Scientist: The target is a DinB family protein from Peribacillus butanolivorans. Its largely helical site mixes aromatic and aliphatic side chains with polar ones, so a binder has to cover greasy surface without stranding groups that need hydrogen bonds.

The target sequence is: MKEKQPETKEMNLTSLMKDYANYNLWANAQLIDWLKTNPSEIIEQKIPSSFPSIKWTLKHVSVGEKFWLEVLKQESTPDIGVFSDRSNKTVEEVFKMSVDNSKELALYVNSLPESSITKDCHVETPWLM

The starting minibinder, 64 residues long, is: MFSFFEVFEKSLKNNFSPKSFIEKAKEKTEEIFKKKGGDPAELAVEIIKFSEDFIRFLVKKLKR

Backbone model:
């Protein structure tokens, strides 16, 4: 007997997630490459906008990527204290962390079988959360 | 200005091809980085906000 294939158009959530993970890595790498052509003062500068600096914003997002990736992999229970780490990394350390963590995230998502994601169609827009 | 969140929502709701959406997002990102006179902090914020929203979306869809 033949395996049943999905007959529904479930919006290919797995394919969508893979494409977004690949875009996330590409966009962050493009951003980092572009930032490297700027004086490091701009990356470290305290900005009077809603962000303390580009460097600290990149660090926070990158730490979040790594934390949630470890949760999703179920390999360990990561220490939530990583979000409270106030160590002052260098710009180069933050750039490397940002690219490495987005790459690791993309590799994980691209490794997912389609069956692991096709279950839910109760989709909320990300911005409403 | 390009609103990534609106395009992302429309892609999910209207069955737009994810590949077409991603290609347009890449073109827009390249336009922003190639233009002189853009604010680096604002451009960084746009891309970083996508990363945050994408992570939350993944967690909601994959977390048990």
């Amino acid at each position: 007997m033949k395996e049943k294939q999905p007959e529904t158009k479930e919006m290919n959530l797995t394919s969508l997630m893979k494409d977004y993970a690949n875009y996330n890595l590409w966009a962050n790498a493009q951003l980092i490459d572009w930032l490297k052509t700027n004086p490091s003062e701009i990356i470290e500068q305290k900005i009077p906008s809603s962000f303390p600096s580009i460097k600290w914003t990149l660090k926070h997002v990158s730490v979040g990527e790594k934390f949630w990736l470890e949760v999703l992999k179920q390999e360990s229970t990561p220490d939530i204290g990583v979000f409270s780490d106030r160590s002052n990394k260098t710009v180069e350390e933050v750039f490397k962390m940002s690219v490495d963590n987005s790459k690791e995230l993309a590799l994980y998502v691209n490794s997912l079988p389609e069956s692991s994601i096709t279950k839910d169609c109760h989709v909320e827009t990300p911005w409403l959360m | 200005m390009f609103s990534f969140f609106e395009v992302f929502e429309k892609s999910l709701k209207n069955n737009f091809s994810p590949k077409s959406f991603i290609e347009k997002a890449k073109e827009k990102t390249e336009e922003i980085f190639k233009k002189k006179g853009g604010d680096p902090a604002e451009l960084a914020v746009e891309i970083i906000k996508f990363s945050e929203d994408f992570i939350r979306f993944l967690v909601k869809k994959l977390k048990r």

Colleague: Every complex here is a model, and every binding outcome is predicted rather than measured. Each trial mutates the binder's best design so far, which we call the template.

Scientist: Trial 1 makes Lys26Leu and Thr29Phe in helix 2 and Ile55His in helix 3. The starting design has no reliable placement on the target, so the old contacts are unknown. Should this be considered a gain-of-binding variant?

Colleague: No, it loses predicted binding, and the starting design stays. The variant cannot be placed reliably either, so contacts offer no explanation.

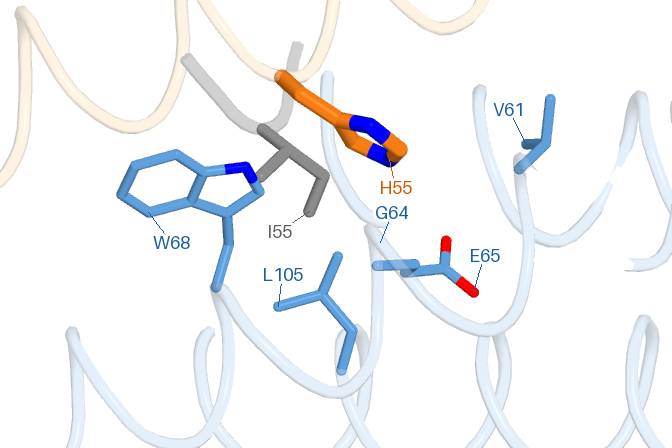
Ile55His near target Val61, Glu65, Trp68 and Leu105, with the old side chain gray, the new one orange and target residues blue. Here and below, any dashes link polar atoms that lie close in one sampled model; the discussion ignores those that don't recur across predictions.

Scientist: Trial 2 is Phe50Asp in helix 3, again with no old contacts to go on. How does it bind compared with the template?

Colleague: It is predicted to bind more tightly and becomes the template. The binder now has a defined position, with its Asp50 grazing target Tyr20. So light a contact suggests that removing an obstructive ring may matter more than adding the carboxylate.

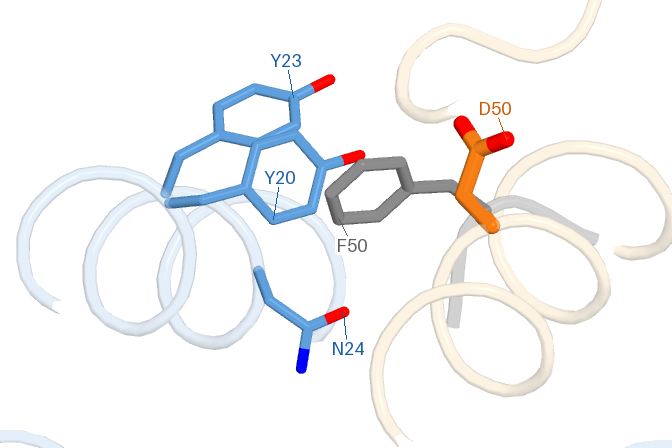
Phe50Asp beside target Tyr20, Tyr23 and Asn24.

Scientist: Trial 3 is Phe4Met in helix 1, where the ring brushes target Tyr20 and Tyr23. Has binding improved over the template?

Colleague: No, predicted binding has declined, so Phe4 stays. Met4 rests on target Tyr23, while binder Phe21 gains target Tyr20 and binder Pro40 gains target Ile42. These added contacts do not explain the decline.

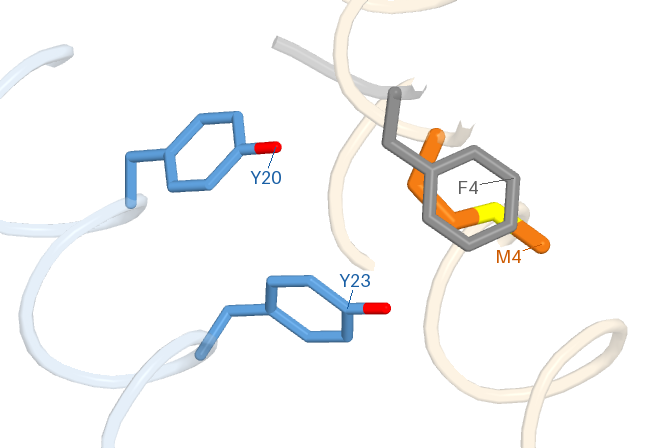
Phe4Met with target Tyr20 and Tyr23.

Scientist: Trial 4 combines Phe4Trp and Phe8Val in helix 1, Phe33Val in helix 2 and Ile55Leu in helix 3. Phe4 brushes those same tyrosines, Phe8 meets target Leu16 and Tyr20, Phe33 covers target Gln30, Leu31 and Trp34, and Ile55 meets target Trp68 and Leu105. Is this bad news for binding?

Colleague: Yes, predicted binding suffers badly, and the set is dropped. The binder has no dependable position. Trading rings for valines may leave gaps, but no mutation is isolated.

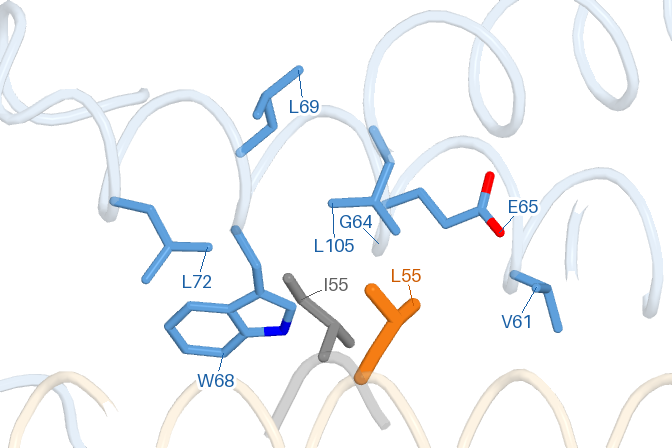
Ile55Leu among target Val61, Glu65, Trp68 and Leu105.

Scientist: Trial 5 makes Ile22Lys and Lys26Ile in helix 2 and Leu62Phe in helix 3. Ile22 touches target Asp19 and Tyr23, Lys26 lies on target Tyr23 and Trp26, and Leu62 sits among target Leu72, Leu112, Ser116 and Ile117. Does this make a weaker binder?

Colleague: Yes, far weaker in the prediction, with no trustworthy placement, so the template stands. Disturbed packing on either helix could be responsible.

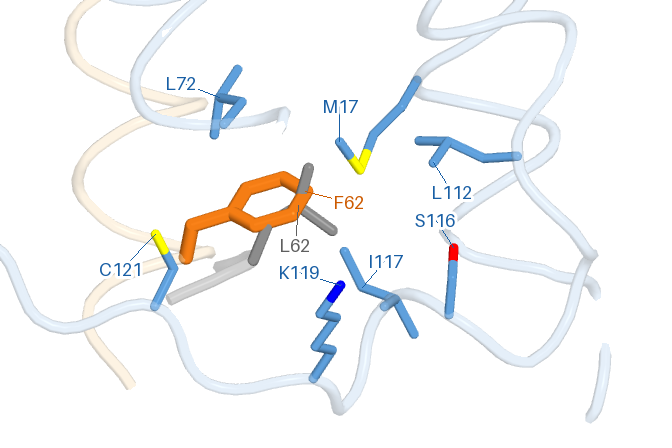
Leu62Phe with target Met17, Leu72, Leu112 and Ile117.

Scientist: Trial 6 pairs Ala25Met in helix 2 with Asp53Glu in helix 3. Ala25 touches target Tyr23, while Asp53 has no consistent partner. Is this a gain-of-binding variant?

Colleague: No, it loses modelled binding and is discarded. Its placement is uncertain, and either longer side chain could be the cause.

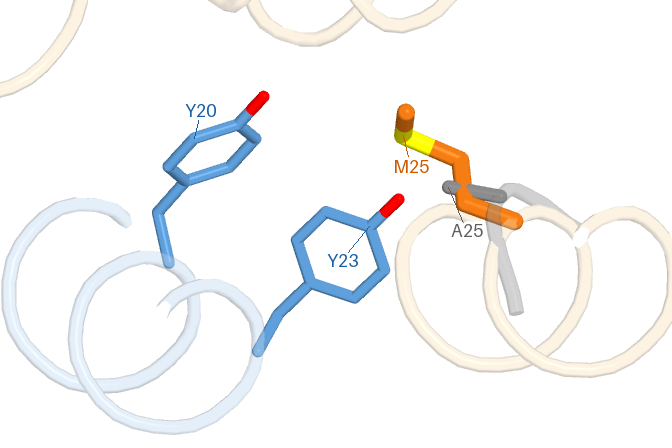
Ala25Met beside target Tyr20 and Tyr23.

Scientist: Trial 7 is Leu62Phe alone, replacing the leucine among target Leu72, Leu112, Ser116 and Ile117. Describe its binding relative to the template.

Colleague: It is predicted to bind more weakly and no longer settles in a clear position, so Leu62 stays. Both residues are hydrophobic, which suggests that the broad, rigid ring is a poor shape for this pocket.

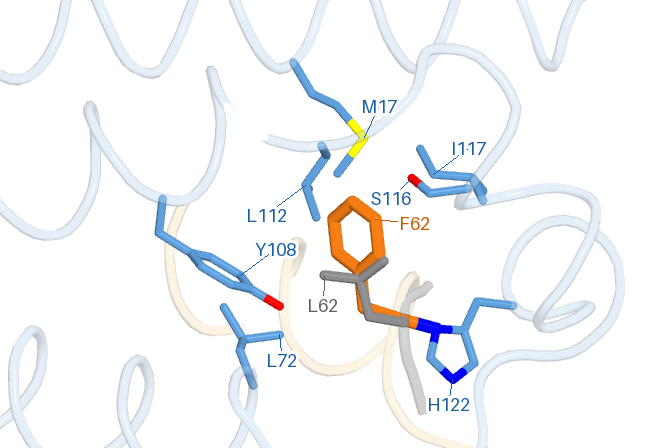
Leu62Phe among target Leu72, Tyr108, Leu112 and Ile117.

Scientist: Trial 8 makes Phe5Trp in helix 1 and Phe57Leu in helix 3. Phe5 leans on target Tyr20, and Phe57 on target Met17. Has binding improved?

Colleague: No, predicted binding has declined sharply, and neither is kept. No new contacts can be trusted. Crowding by tryptophan or loss of the ring against methionine could each contribute.

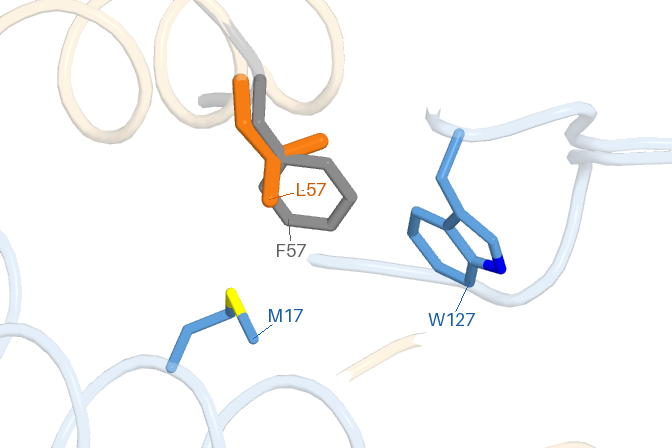
Phe57Leu, laid onto the earlier design's pose, with target Met17 and Trp127.

Scientist: Trial 9 pairs Ser20Glu in helix 2 with Ile47Phe in helix 3. Ser20 has no lasting target contact, while Ile47 meets target Ala27 and Leu31. Frankly, is this bad news?

Colleague: No, good news: predicted binding rises, and both enter the template. Glu20 still has no regular partner, Phe47 keeps only target Ala27, and binder Ala44 loses target Leu31. The contacts do not explain the gain, though glutamate generally favors a helix more than serine does.

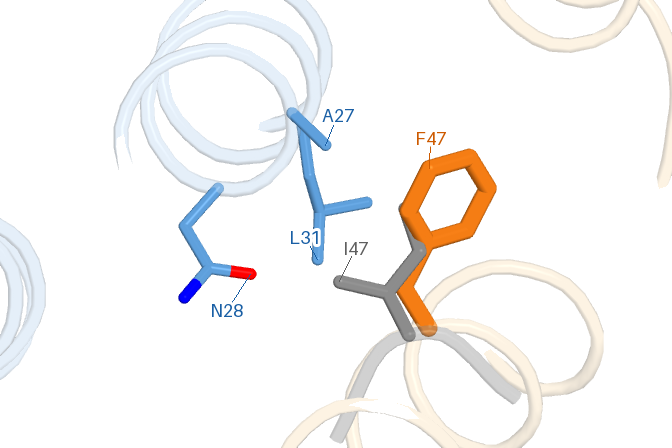
Ile47Phe with target Ala27, Asn28 and Leu31.

Scientist: Trial 10 spans all three helices with Phe4Leu, Phe5Ile, Ala25Asn and Leu58Phe. Phe4 now skims target Tyr20, Phe5 has no steady partner, Ala25 touches target Tyr23, and Leu58 meets target Met17 and Val109. Is the binder weaker?

Colleague: Yes, it is expected to be far weaker, with no clear placement, and the template stands. A ring at 58 may crowd the interface, and asparagine may destabilize helix 2, but their effects cannot be separated.

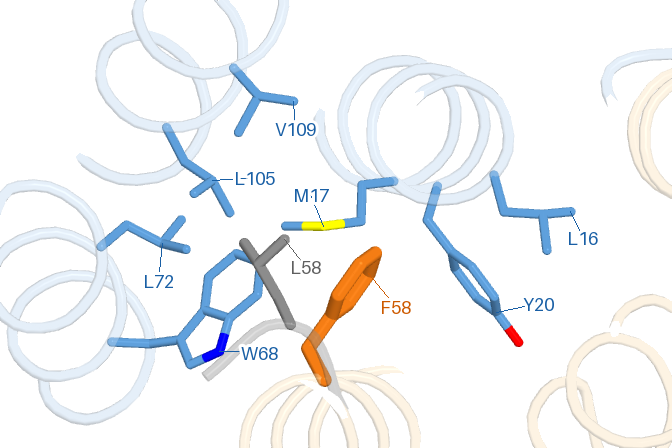
Leu58Phe among target Met17, Leu105 and Val109.

Scientist: Trial 11 is Leu43Val in helix 3, where the leucine lightly touches target Leu31 and Trp34. Should it count as a gain of binding?

Colleague: No, it loses a great deal of predicted binding, along with its defined position, so Leu43 stays. Such light contacts hardly explain that. Valine branches close to the backbone and may unsettle the helix or the binder's own core.

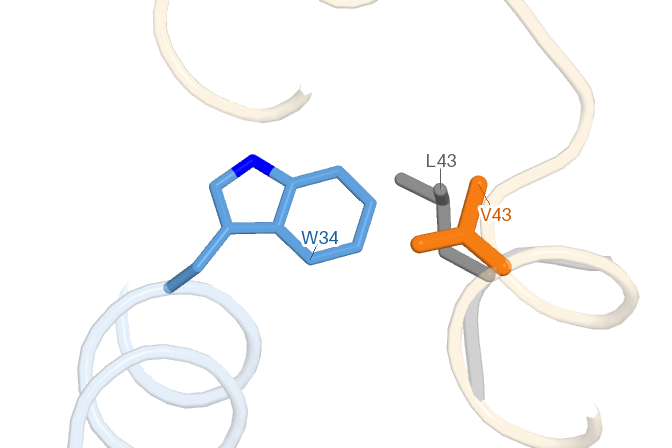
Leu43Val near target Trp34.

Scientist: Trial 12 combines Phe33Val with Leu58Met and Lys61Met in helix 3. Phe33 covers target Gln30, Leu31 and Trp34, Leu58 meets target Met17 and Val109, and Lys61 touches target Cys121. How does it compare with the template?

Colleague: It is predicted to bind far more weakly, has no reliable placement and is dropped. Both trials containing Phe33Val fare badly, hinting that the ring matters, although neither isolates it.

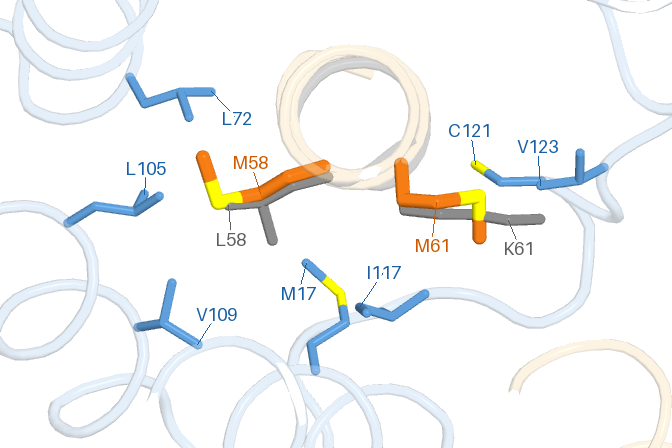
Lys61Met and Leu58Met with target Met17, Val109 and Cys121.

Scientist: Trial 13 makes Ile48Ala and Lys61Asn in helix 3 and Lys63Leu in the tail. Ile48 meets target Thr57, Leu58 and Val61, Lys61 touches target Cys121, and Lys63 grazes target Leu72, Cys121, His122 and Val123. Has binding improved?

Colleague: Yes, predicted binding has improved, and all three carry forward. Ala48 skims target Thr57 and Val61, Asn61 lies against target Leu13 and Met17, and Leu63 against target Val71 and Leu72. The backbone of binder Lys36 hydrogen-bonds to target Trp34. Binder Phe47 and Phe57 gain target Leu31 and Leu13 respectively, while Ile55 loses target Leu105. Leucine plausibly suits its greasy patch better than lysine, and the scattered changes suggest that the binder reseats itself.

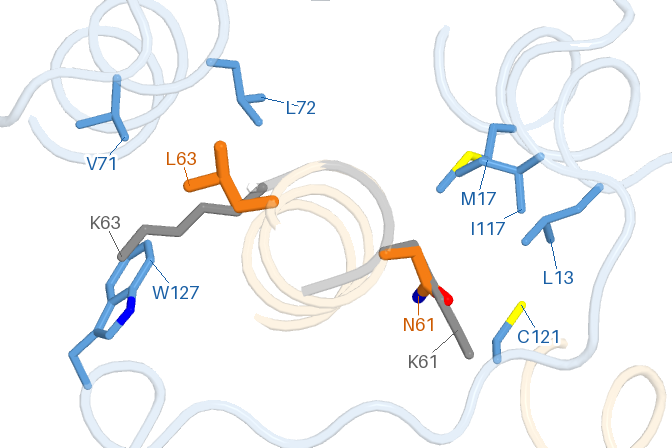
Lys63Leu and Lys61Asn with target Leu13, Met17, Val71 and Leu72.

Scientist: Trial 14 makes Phe8Leu in helix 1, Phe16Met in the following loop, and Ile22Val and Ala25Met in helix 2. Phe8 touches target Leu16, Phe16 has no regular partner, Ile22 meets target Tyr20, and Ala25 meets target Tyr23. Is this bad news for binding?

Colleague: No, computed binding rises, and this becomes the template. Leu8 rests on target Met11, which Met16 also brushes. Val22 and Met25 both lie on target Tyr20 and Tyr23, with Val22 also reaching target Asp19. Binder Pro18 gains target Ser15 and Phe21 gains target Leu16, although binder Lys19 loses its salt bridge to target Asp19. Fuller coverage of the tyrosines may outweigh that loss. Ala25Met is also part of a losing pair in trial 6, so any benefit may depend on its neighbors.

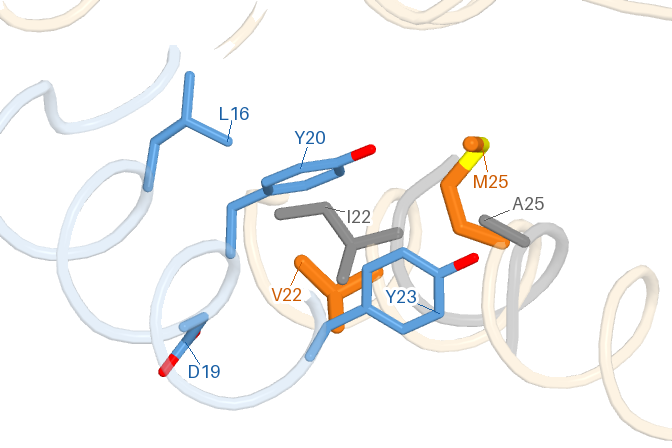
Ile22Val and Ala25Met with target Leu16, Asp19, Tyr20 and Tyr23.

Scientist: Trial 15 pairs Ser17Phe in the first loop with Phe54Tyr in helix 3. Ser17 grazes target Met11, while Phe54 nestles among target Tyr20, Ala21, Asn24 and Leu105. Does this weaken the binder?

Colleague: Yes, it is predicted to be far weaker, with no dependable position, so both are dropped. The added hydroxyl may be buried without a partner, though the bulky loop residue could also be responsible.

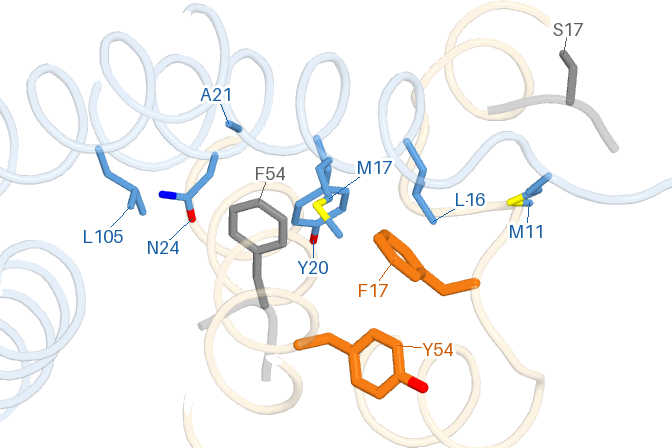
Phe54Tyr and Ser17Phe, laid onto the earlier design's pose, with target Met11, Tyr20, Ala21, Asn24 and Leu105.

Scientist: Trial 16 makes Leu12Val in helix 1 and Pro18Ser and Glu27Lys in helix 2. Leu12 touches target Met11, Pro18 meets target Met11, Ser15 and Leu16, and Glu27 has no consistent partner. Is this a gain-of-binding variant?

Colleague: No, predicted binding is about neutral, and the template stays. Val12 keeps target Met11 and adds target Trp127. Ser18 trades target Met11 for a hydrogen bond to target Asp19, and Lys27 remains unengaged. The exchanges may roughly cancel.

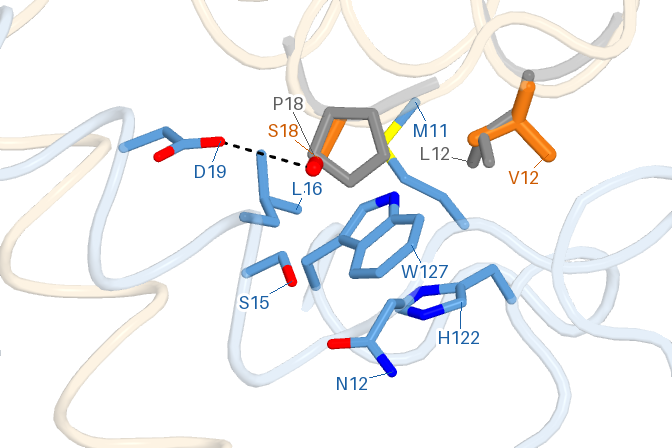
Pro18Ser and Leu12Val with target Met11, Ser15, Asp19 and Trp127.

Scientist: Trial 17 combines Phe33Ile with Lys36Tyr and Gly37Pro in the second loop. Phe33 covers target Gln30, Leu31 and Trp34, and both loop residues brush that tryptophan. How does it bind compared with the template?

Colleague: It is predicted to bind more weakly and is not kept. Ile33 retains target Gln30 and Trp34 but misses Leu31, Tyr36 finds no steady partner, and Pro37 still brushes target Trp34. Binder Phe54 also loses target Leu105. Shorter reach at 33 or a stiffer loop could be the cause.

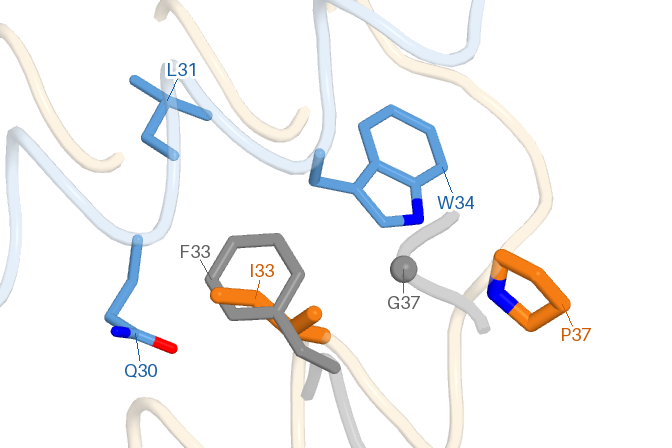
Phe33Ile and Gly37Pro with target Gln30, Leu31 and Trp34.

Scientist: Which design is best overall?

Colleague: The design from trial 14, which has a confidently modelled interface and is predicted to bind far better than the start. It carries Phe8Leu, Phe16Met, Ser20Glu, Ile22Val, Ala25Met, Ile47Phe, Ile48Ala, Phe50Asp, Lys61Asn and Lys63Leu.

Its sequence is: MFSFFEVLEKSLKNNMSPKEFVEKMKEKTEEIFKKKGGDPAELAVEFAKDSEDFIRFLVKNLLR

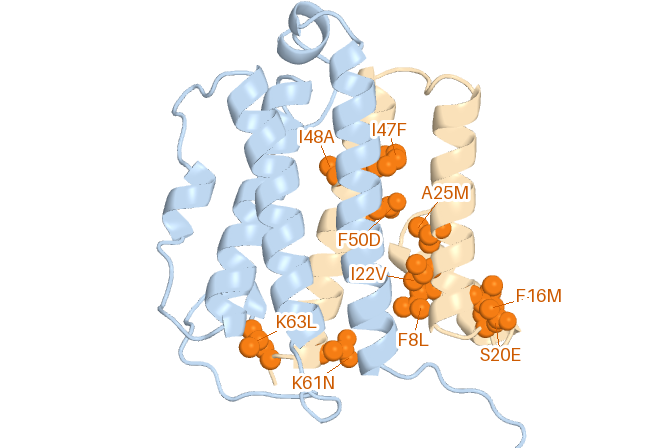
The whole final complex, with the target pale blue, the binder pale orange and side chains that differ from the start as orange spheres.

Scientist: What does this target want from a binder?

Colleague: The predictions favor a long, mostly hydrophobic face on helices 2 and 3. On helix 2, Phe21, Val22 and Met25 together cover target Tyr20 and Tyr23, and the ring of Phe33 spans target Gln30, Leu31 and Trp34. Helix 3 supplies phenylalanines at 47, 54 and 57 and aliphatic side chains at 55, 58 and 62, followed by Leu63 against target Leu72. Polar residues answer the site's polar groups: binder Thr29 hydrogen-bonds to target Tyr23, Ser51 to target Asn24 and Asn28, and Glu52 to target His60, though no trial isolates these bonds.

The clearest predicted preferences come from single mutations in the binder: aspartate over phenylalanine at 50, phenylalanine over methionine at 4, leucine over valine at 43, and leucine over phenylalanine at 62. More tentatively, since other mutations accompany them, the predictions argue against shrinking Phe33 or Phe57, replacing Leu58 and adding a hydroxyl to Phe54.